# Fitting a nanobody to the helical face of a MerR-type domain

How do you grip a surface where charged side chains sit among aromatic and aliphatic ones? Covering the greasy parts releases water, but any polar group buried along the way needs a new partner. That is the problem posed by this mostly helical site on an HTH merR-type domain-containing protein from Bacillota. Every structure and outcome here is a computed prediction, with no binding measurements behind it.

Target: MNIQAVSKKYGVSSDTLRYWERVGVIPPVTRNASGYRDYTPEDENWVHFTQCMRNAGVSIDILIEYTTLMMEGKQTIAARQSLLEEQRDKLQDQIDKLAAARDRLNGKLDGYAERMANLDESKYRKTK

Starting nanobody (VHH): DVQLVESGGGLVQPGGSLRLSCAYSGSLSGRHVIDWYRQAPGKERELVAGIVPNPGKTADSTNYADSVKGRFTISRDSAKNTVYLQMNSLKPEDTAVYYCNALVQRGTHAYSYWGQGTQVTVSS

Numbering runs sequentially along each chain, without an antibody scheme. Every change is made in the binder, on the best design so far, which I call the reference.

## CDR3 and its neighbours at the target's Y19 and R54

Round 1 makes Q105H and A110V, and the reference is predicted to remain by far the better binder. Originally, Q105 hydrogen-bonds to the target's Y19 and lies against Y19 and I60, while A110 nestles against T16 and Y19. The variant has no reliable pose, so crowding by a ring or a branched side chain is only a guess.

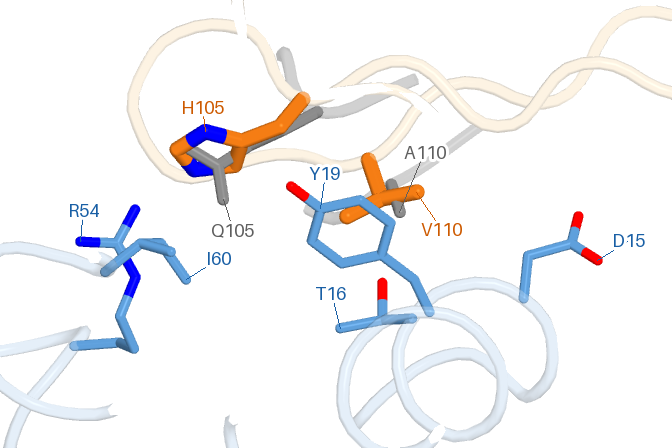
A110V and Q105H near the target's T16, Y19 and I60, with old side chains gray, new ones orange and target residues blue. Only one of the repeated predictions is pictured each time, with dashes for its possible hydrogen bonds; the description keeps to bonds found in a majority of the models.

Round 2 brings H32F and T108N, with a predicted gain of affinity. Position 32 only grazes the target's Y19 either way. T108 simply rests on the target's R54, whereas N108 also hydrogen-bonds to its backbone, making the amide the likelier contributor. Both changes enter the reference.

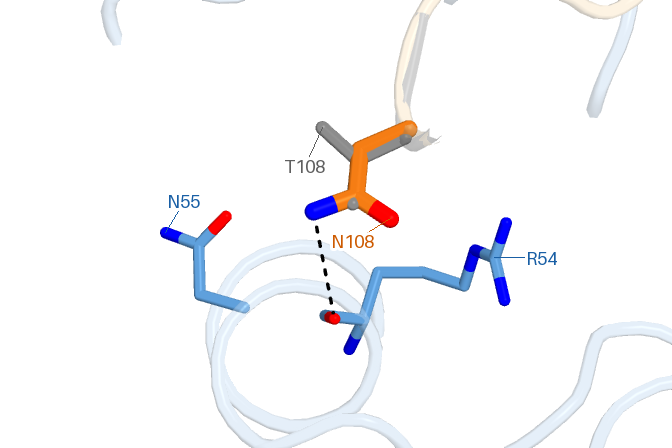
T108N beside the target's R54 and N55.

Round 3, with F32M and V52S, is predicted to bind about the same as the reference. M32 drifts off the target, and S52 trades packing on the target's V23 for packing and a backbone hydrogen bond at R22. The binder's V33 and P55 gain contacts, but its N63 loses a hydrogen bond to R22. These shifts may cancel, and neither change is kept.

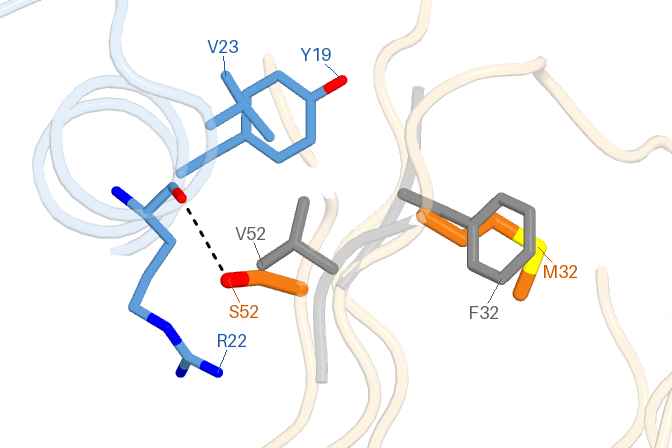
V52S and F32M with the target's Y19, R22 and V23.

If round 4's Q105L and N108T go ahead, the reference is expected to bind far better. L105 packs against the target's Y19 and I60 but cannot hydrogen-bond to Y19, and T108 loses the bond to R54's backbone. The binder's R31 also gives up its backbone hydrogen bond to Y19. Losing these polar anchors together may be the problem.

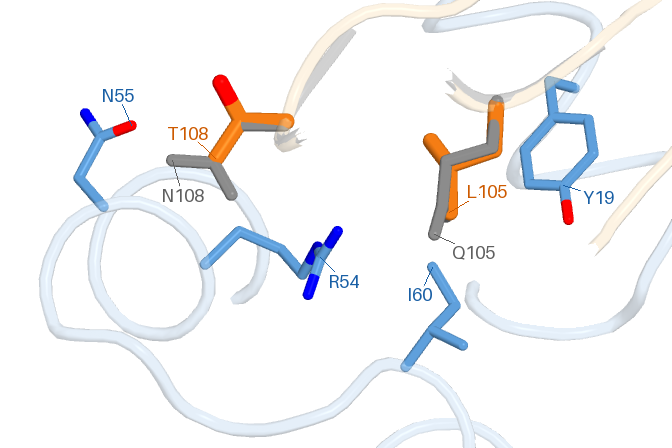
Q105L and N108T among the target's Y19, R54, N55 and I60.

Round 5 combines F32D, N108D and A110G, for a large predicted loss of affinity. D108 forms a salt bridge with the target's R54 in place of the backbone bond, which a charged carboxylate cannot donate. G110 keeps its backbone bond to the target's T16 but loses the methyl that packs on T16 and Y19, and D32 makes no lasting contact. The new ion pair apparently cannot compensate.

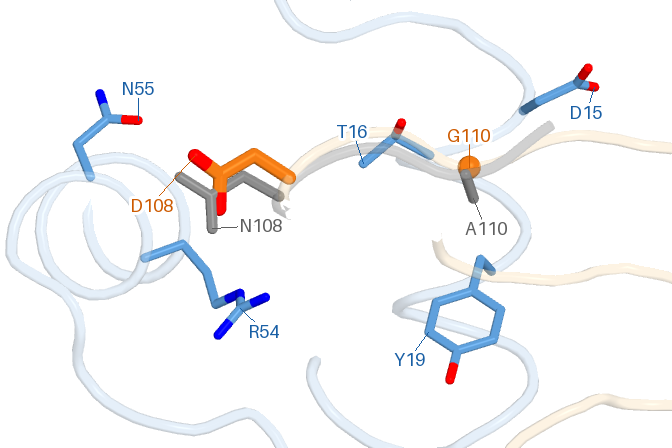
A110G and N108D near the target's T16, Y19 and R54.

Round 6, with R31Q and N108Y, is modelled to bind far worse than the reference. Q31 retains the backbone bond to the target's Y19 and touches V23, but loses arginine's salt bridge to D61 and packing on I64. Y108 leans on the target's R54 without hydrogen-bonding. Either loss could matter.

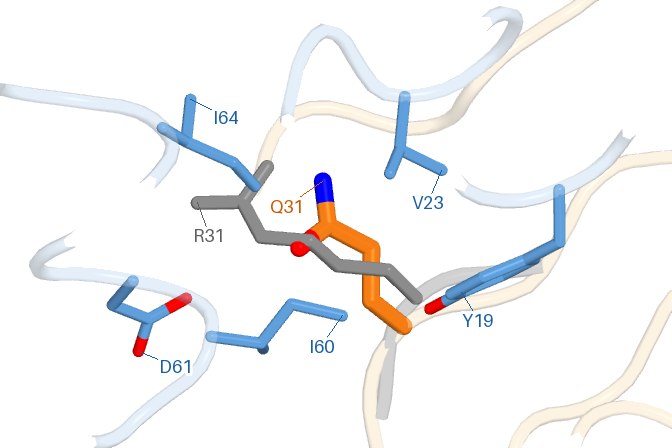
R31Q with the target's Y19, V23, D61 and I64.

With round 7's T58G, Q105L and H109T, the reference is predicted to be outperformed. L105 again exchanges a hydrogen bond for nonpolar contact with the target's Y19 and I60. This time N108 is present, and it gains another hydrogen bond to R54. Position 58 stays off the target, and T109 only brushes its S13 and T16. All three carry forward, and the contrast with round 4 suggests that leucine's value depends on its neighbours.

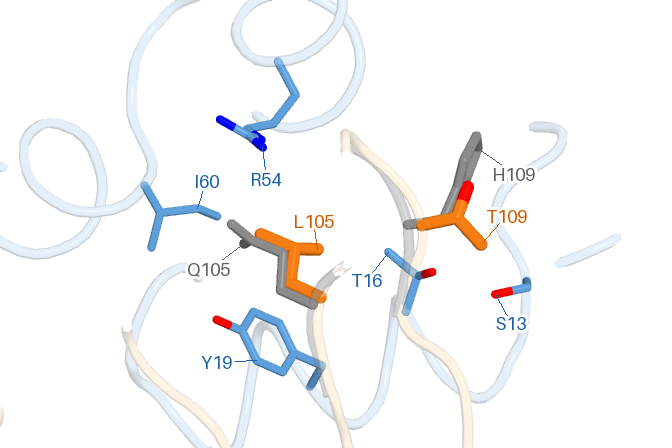
Q105L and H109T with the target's S13, T16, Y19, R54 and I60.

## The contacts around the target's R22 and D61

Round 8 introduces V33Y and T109L, with a large predicted drop in affinity. In the reference, V33 sits against the target's R22, and T109 hardly reaches S13 and T16. Both replacements are bulkier and may not fit, but no dependable pose emerges to test that idea.

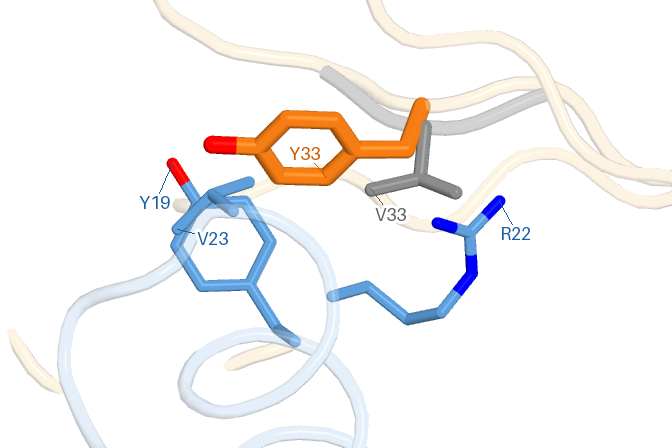
V33Y near the target's Y19, R22 and V23, with the variant laid onto the earlier design's pose.

Round 9, with V52T, G56R and N108T, is predicted to bind worse than the reference. T52 puts a hydroxyl where valine has a methyl and loosens its contact with the target's R22, while R56 finds no steady partner. T108 still rests on the target's R54 but loses both hydrogen bonds, a plausible cost.

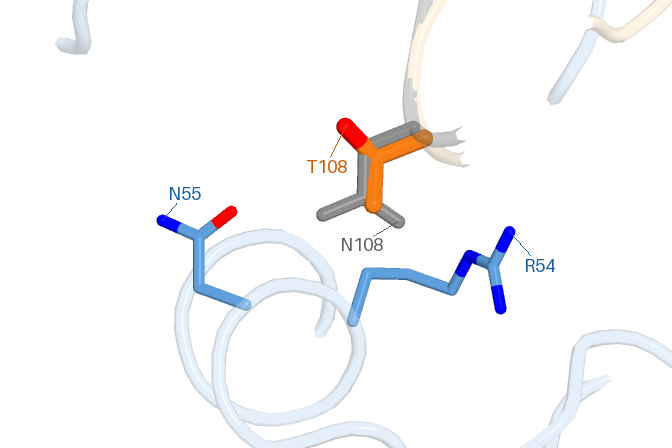
N108T next to the target's R54 and N55.

Should round 10's D35G and L105D go ahead, the reference is predicted to stay far ahead. G35 forfeits the salt bridge to the target's R22. D105 hydrogen-bonds to the target's Y19 and pairs with R54, but leaves I60. The binder's R31, N63 and N108 each lose a hydrogen bond, so the new contacts seem to come at the established network's expense.

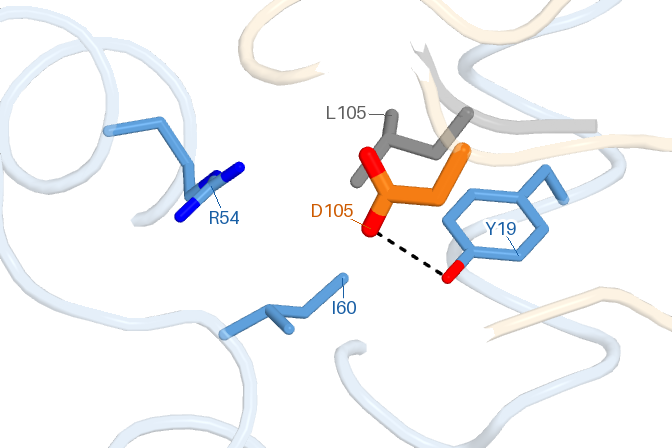
L105D among the target's Y19, R54 and I60.

Round 11 pairs R31W with I51F, and predicted affinity falls sharply. W31 covers the target's I60, D61 and I64, but loses both the D61 salt bridge and the backbone bond to Y19. Position 51 stays marginal. Together with round 6, this suggests that position 31 benefits from a positive charge.

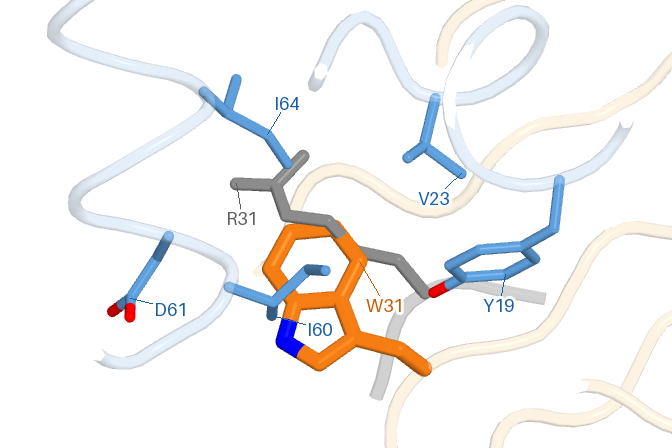
R31W against the target's Y19, I60, D61 and I64.

Round 12, with D35N, I51V and N108R, is expected to bind far worse than the reference. N35 removes the charge that pairs with the target's R22, and R108 puts a cation where asparagine bonds to the target's R54. Both look electrostatically unfavorable, though without a trustworthy pose this remains inference.

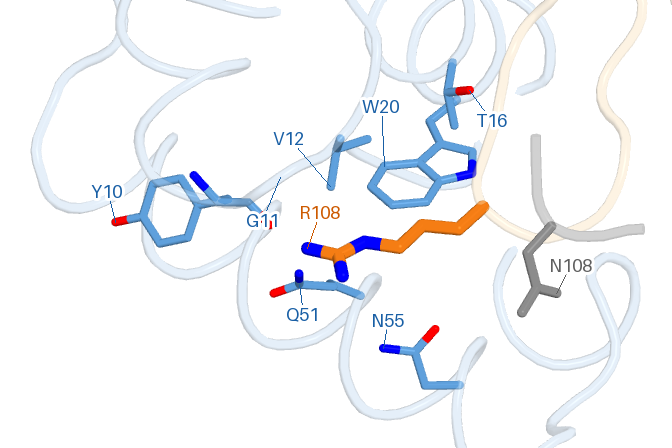
N108R near the target's T16, W20, Q51 and N55, with the variant laid onto the earlier design's pose.

## The CDR3 flanks and the outer loop positions

If round 13's I51V and S112Y are adopted, the reference is expected to be much the stronger binder. S112 hydrogen-bonds through its backbone to the target's D15, whereas Y112 bonds to the target's E72 and Q75 in a different pose. V51 loses an already faint contact. The tyrosine may not fit the original arrangement.

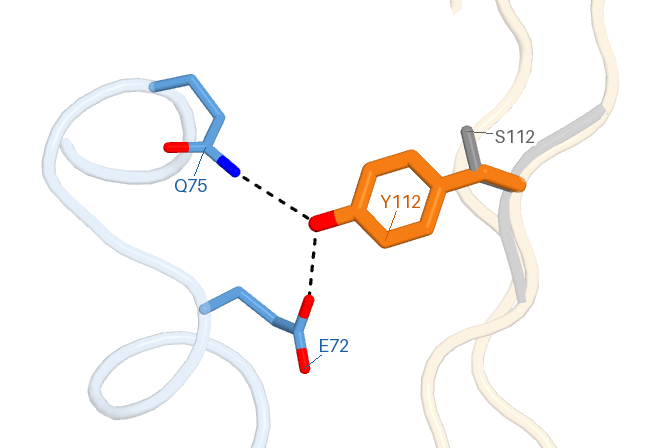
S112Y with the target's E72 and Q75, the old binder laid onto the new pose.

Round 14 makes N108T and T109S, with a predicted loss of affinity. Position 109 barely reaches the target with either residue, while T108 again loses both hydrogen bonds to the target's R54. With so little else altered, this is the clearest hint of asparagine's value.

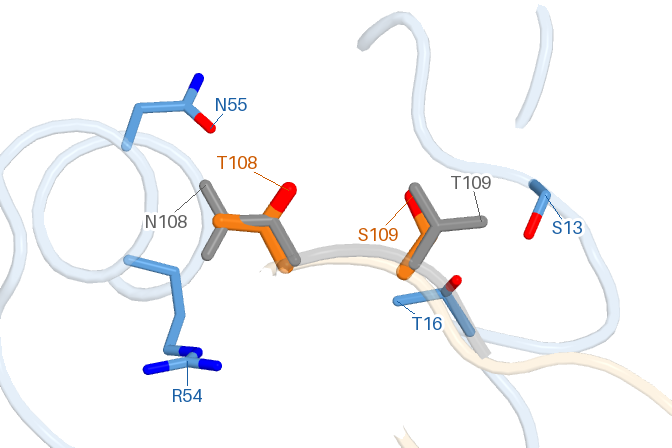
N108T and T109S near the target's S13, T16, R54 and N55.

Round 15, with G107Q and Y111T, is computed to bind far worse than the reference. Q107 keeps the backbone bond to the target's R54, and position 111 still just skims D15. However, the binder's N108 loses its bond to R54's backbone, and its R31 lets go of Y19 and I64. Glycine's flexibility or tyrosine's bulk may help shape the loop.

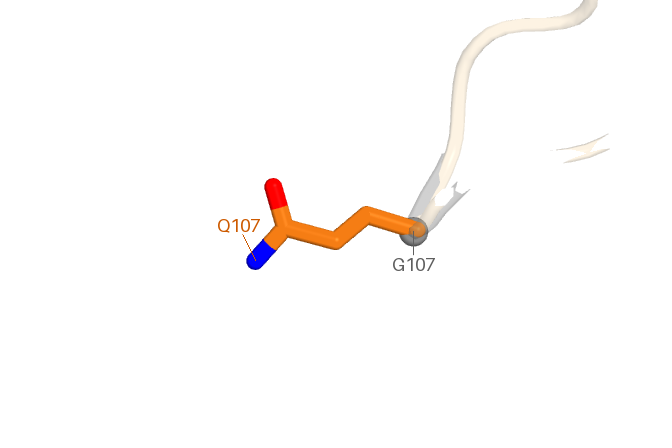
G107Q, with no target residue close enough to be drawn.

Once round 16's G30S and K57S are made, the reference is predicted to be surpassed. Neither position touches the target steadily before or after, so their contacts do not explain the gain. Both serines join the reference.

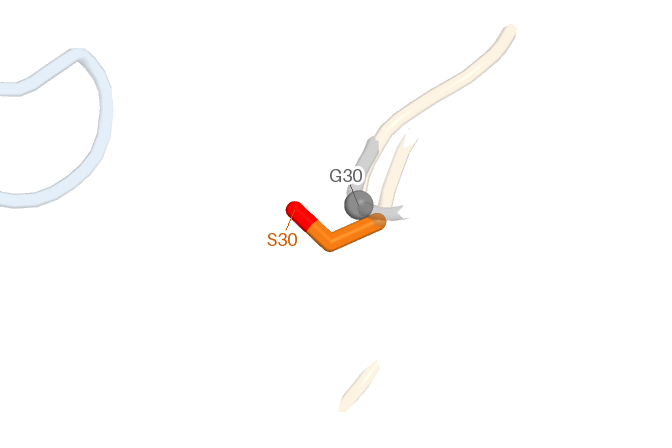
G30S, with no target residue near enough to show.

Round 17 applies V52Y and N108Y, for a large predicted loss of affinity. Y52 packs on the target's R22 and V23, as valine does. Y108 drops the hydrogen bonds that N108 now makes to the target's R54 and N55, while the binder's R31 loses Y19 and I64 and its L105 loses I60. The larger rings seem to unsettle the wider interface.

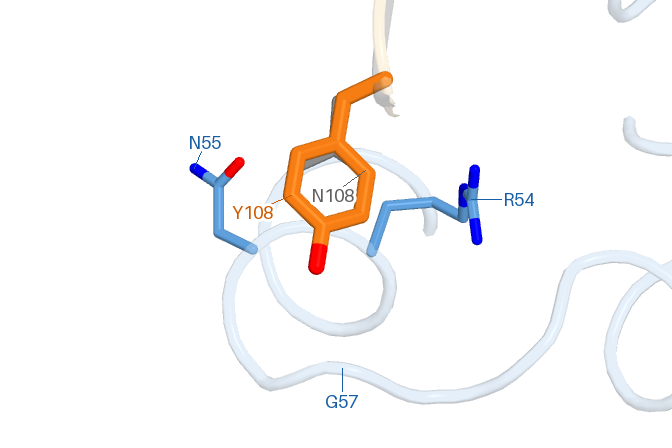
N108Y beside the target's R54, N55 and G57.

## The whole interface

The best design comes from round 16 and carries G30S, H32F, K57S, T58G, Q105L, T108N and H109T. It is predicted to bind far better than the start, with a confidently modelled interface.

Final sequence: DVQLVESGGGLVQPGGSLRLSCAYSGSLSSRFVIDWYRQAPGKERELVAGIVPNPGSGADSTNYADSVKGRFTISRDSAKNTVYLQMNSLKPEDTAVYYCNALVLRGNTAYSYWGQGTQVTVSS

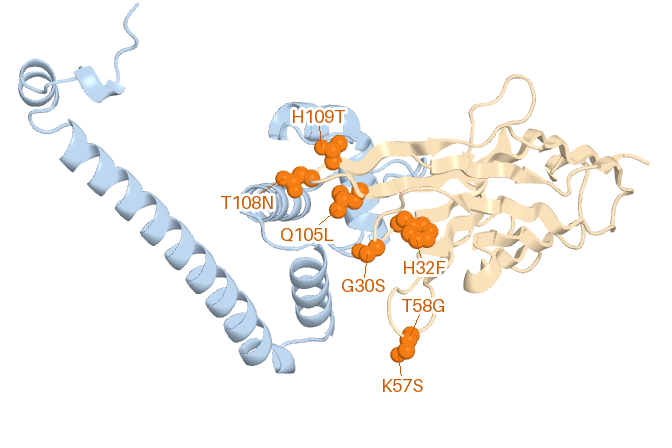
The final complex, target pale blue and binder pale orange, with side chains that differ from the start as orange spheres.

Since no change is tested alone, these preferences are inferences. At the target's R54 and N55, the predictions favor a compact, neutral amide that both donates and accepts hydrogen bonds: every variant replacing the binder's N108 fares worse. They also favor complementary charges, with the binder's R31 facing D61 and its D35 facing R22.

Around the target's Y19, the favored binder residues are aliphatic: L103, the small A110, and L105, which also reaches I60 and does well with N108 present. Modest valines at binder positions 33 and 52 suit the target's R22 and V23, although serine at 52 appears tolerable. The binder's G107 and S112 hold the target's R54 and D15, and its framework N63 adds a hydrogen bond to R22.

The predictions argue against large aromatics at binder positions 31, 33, 52, 108 and 112, against neutralizing R31 or D35, and against chasing a salt bridge to the target's R54 at the cost of the hydrogen bond to its backbone.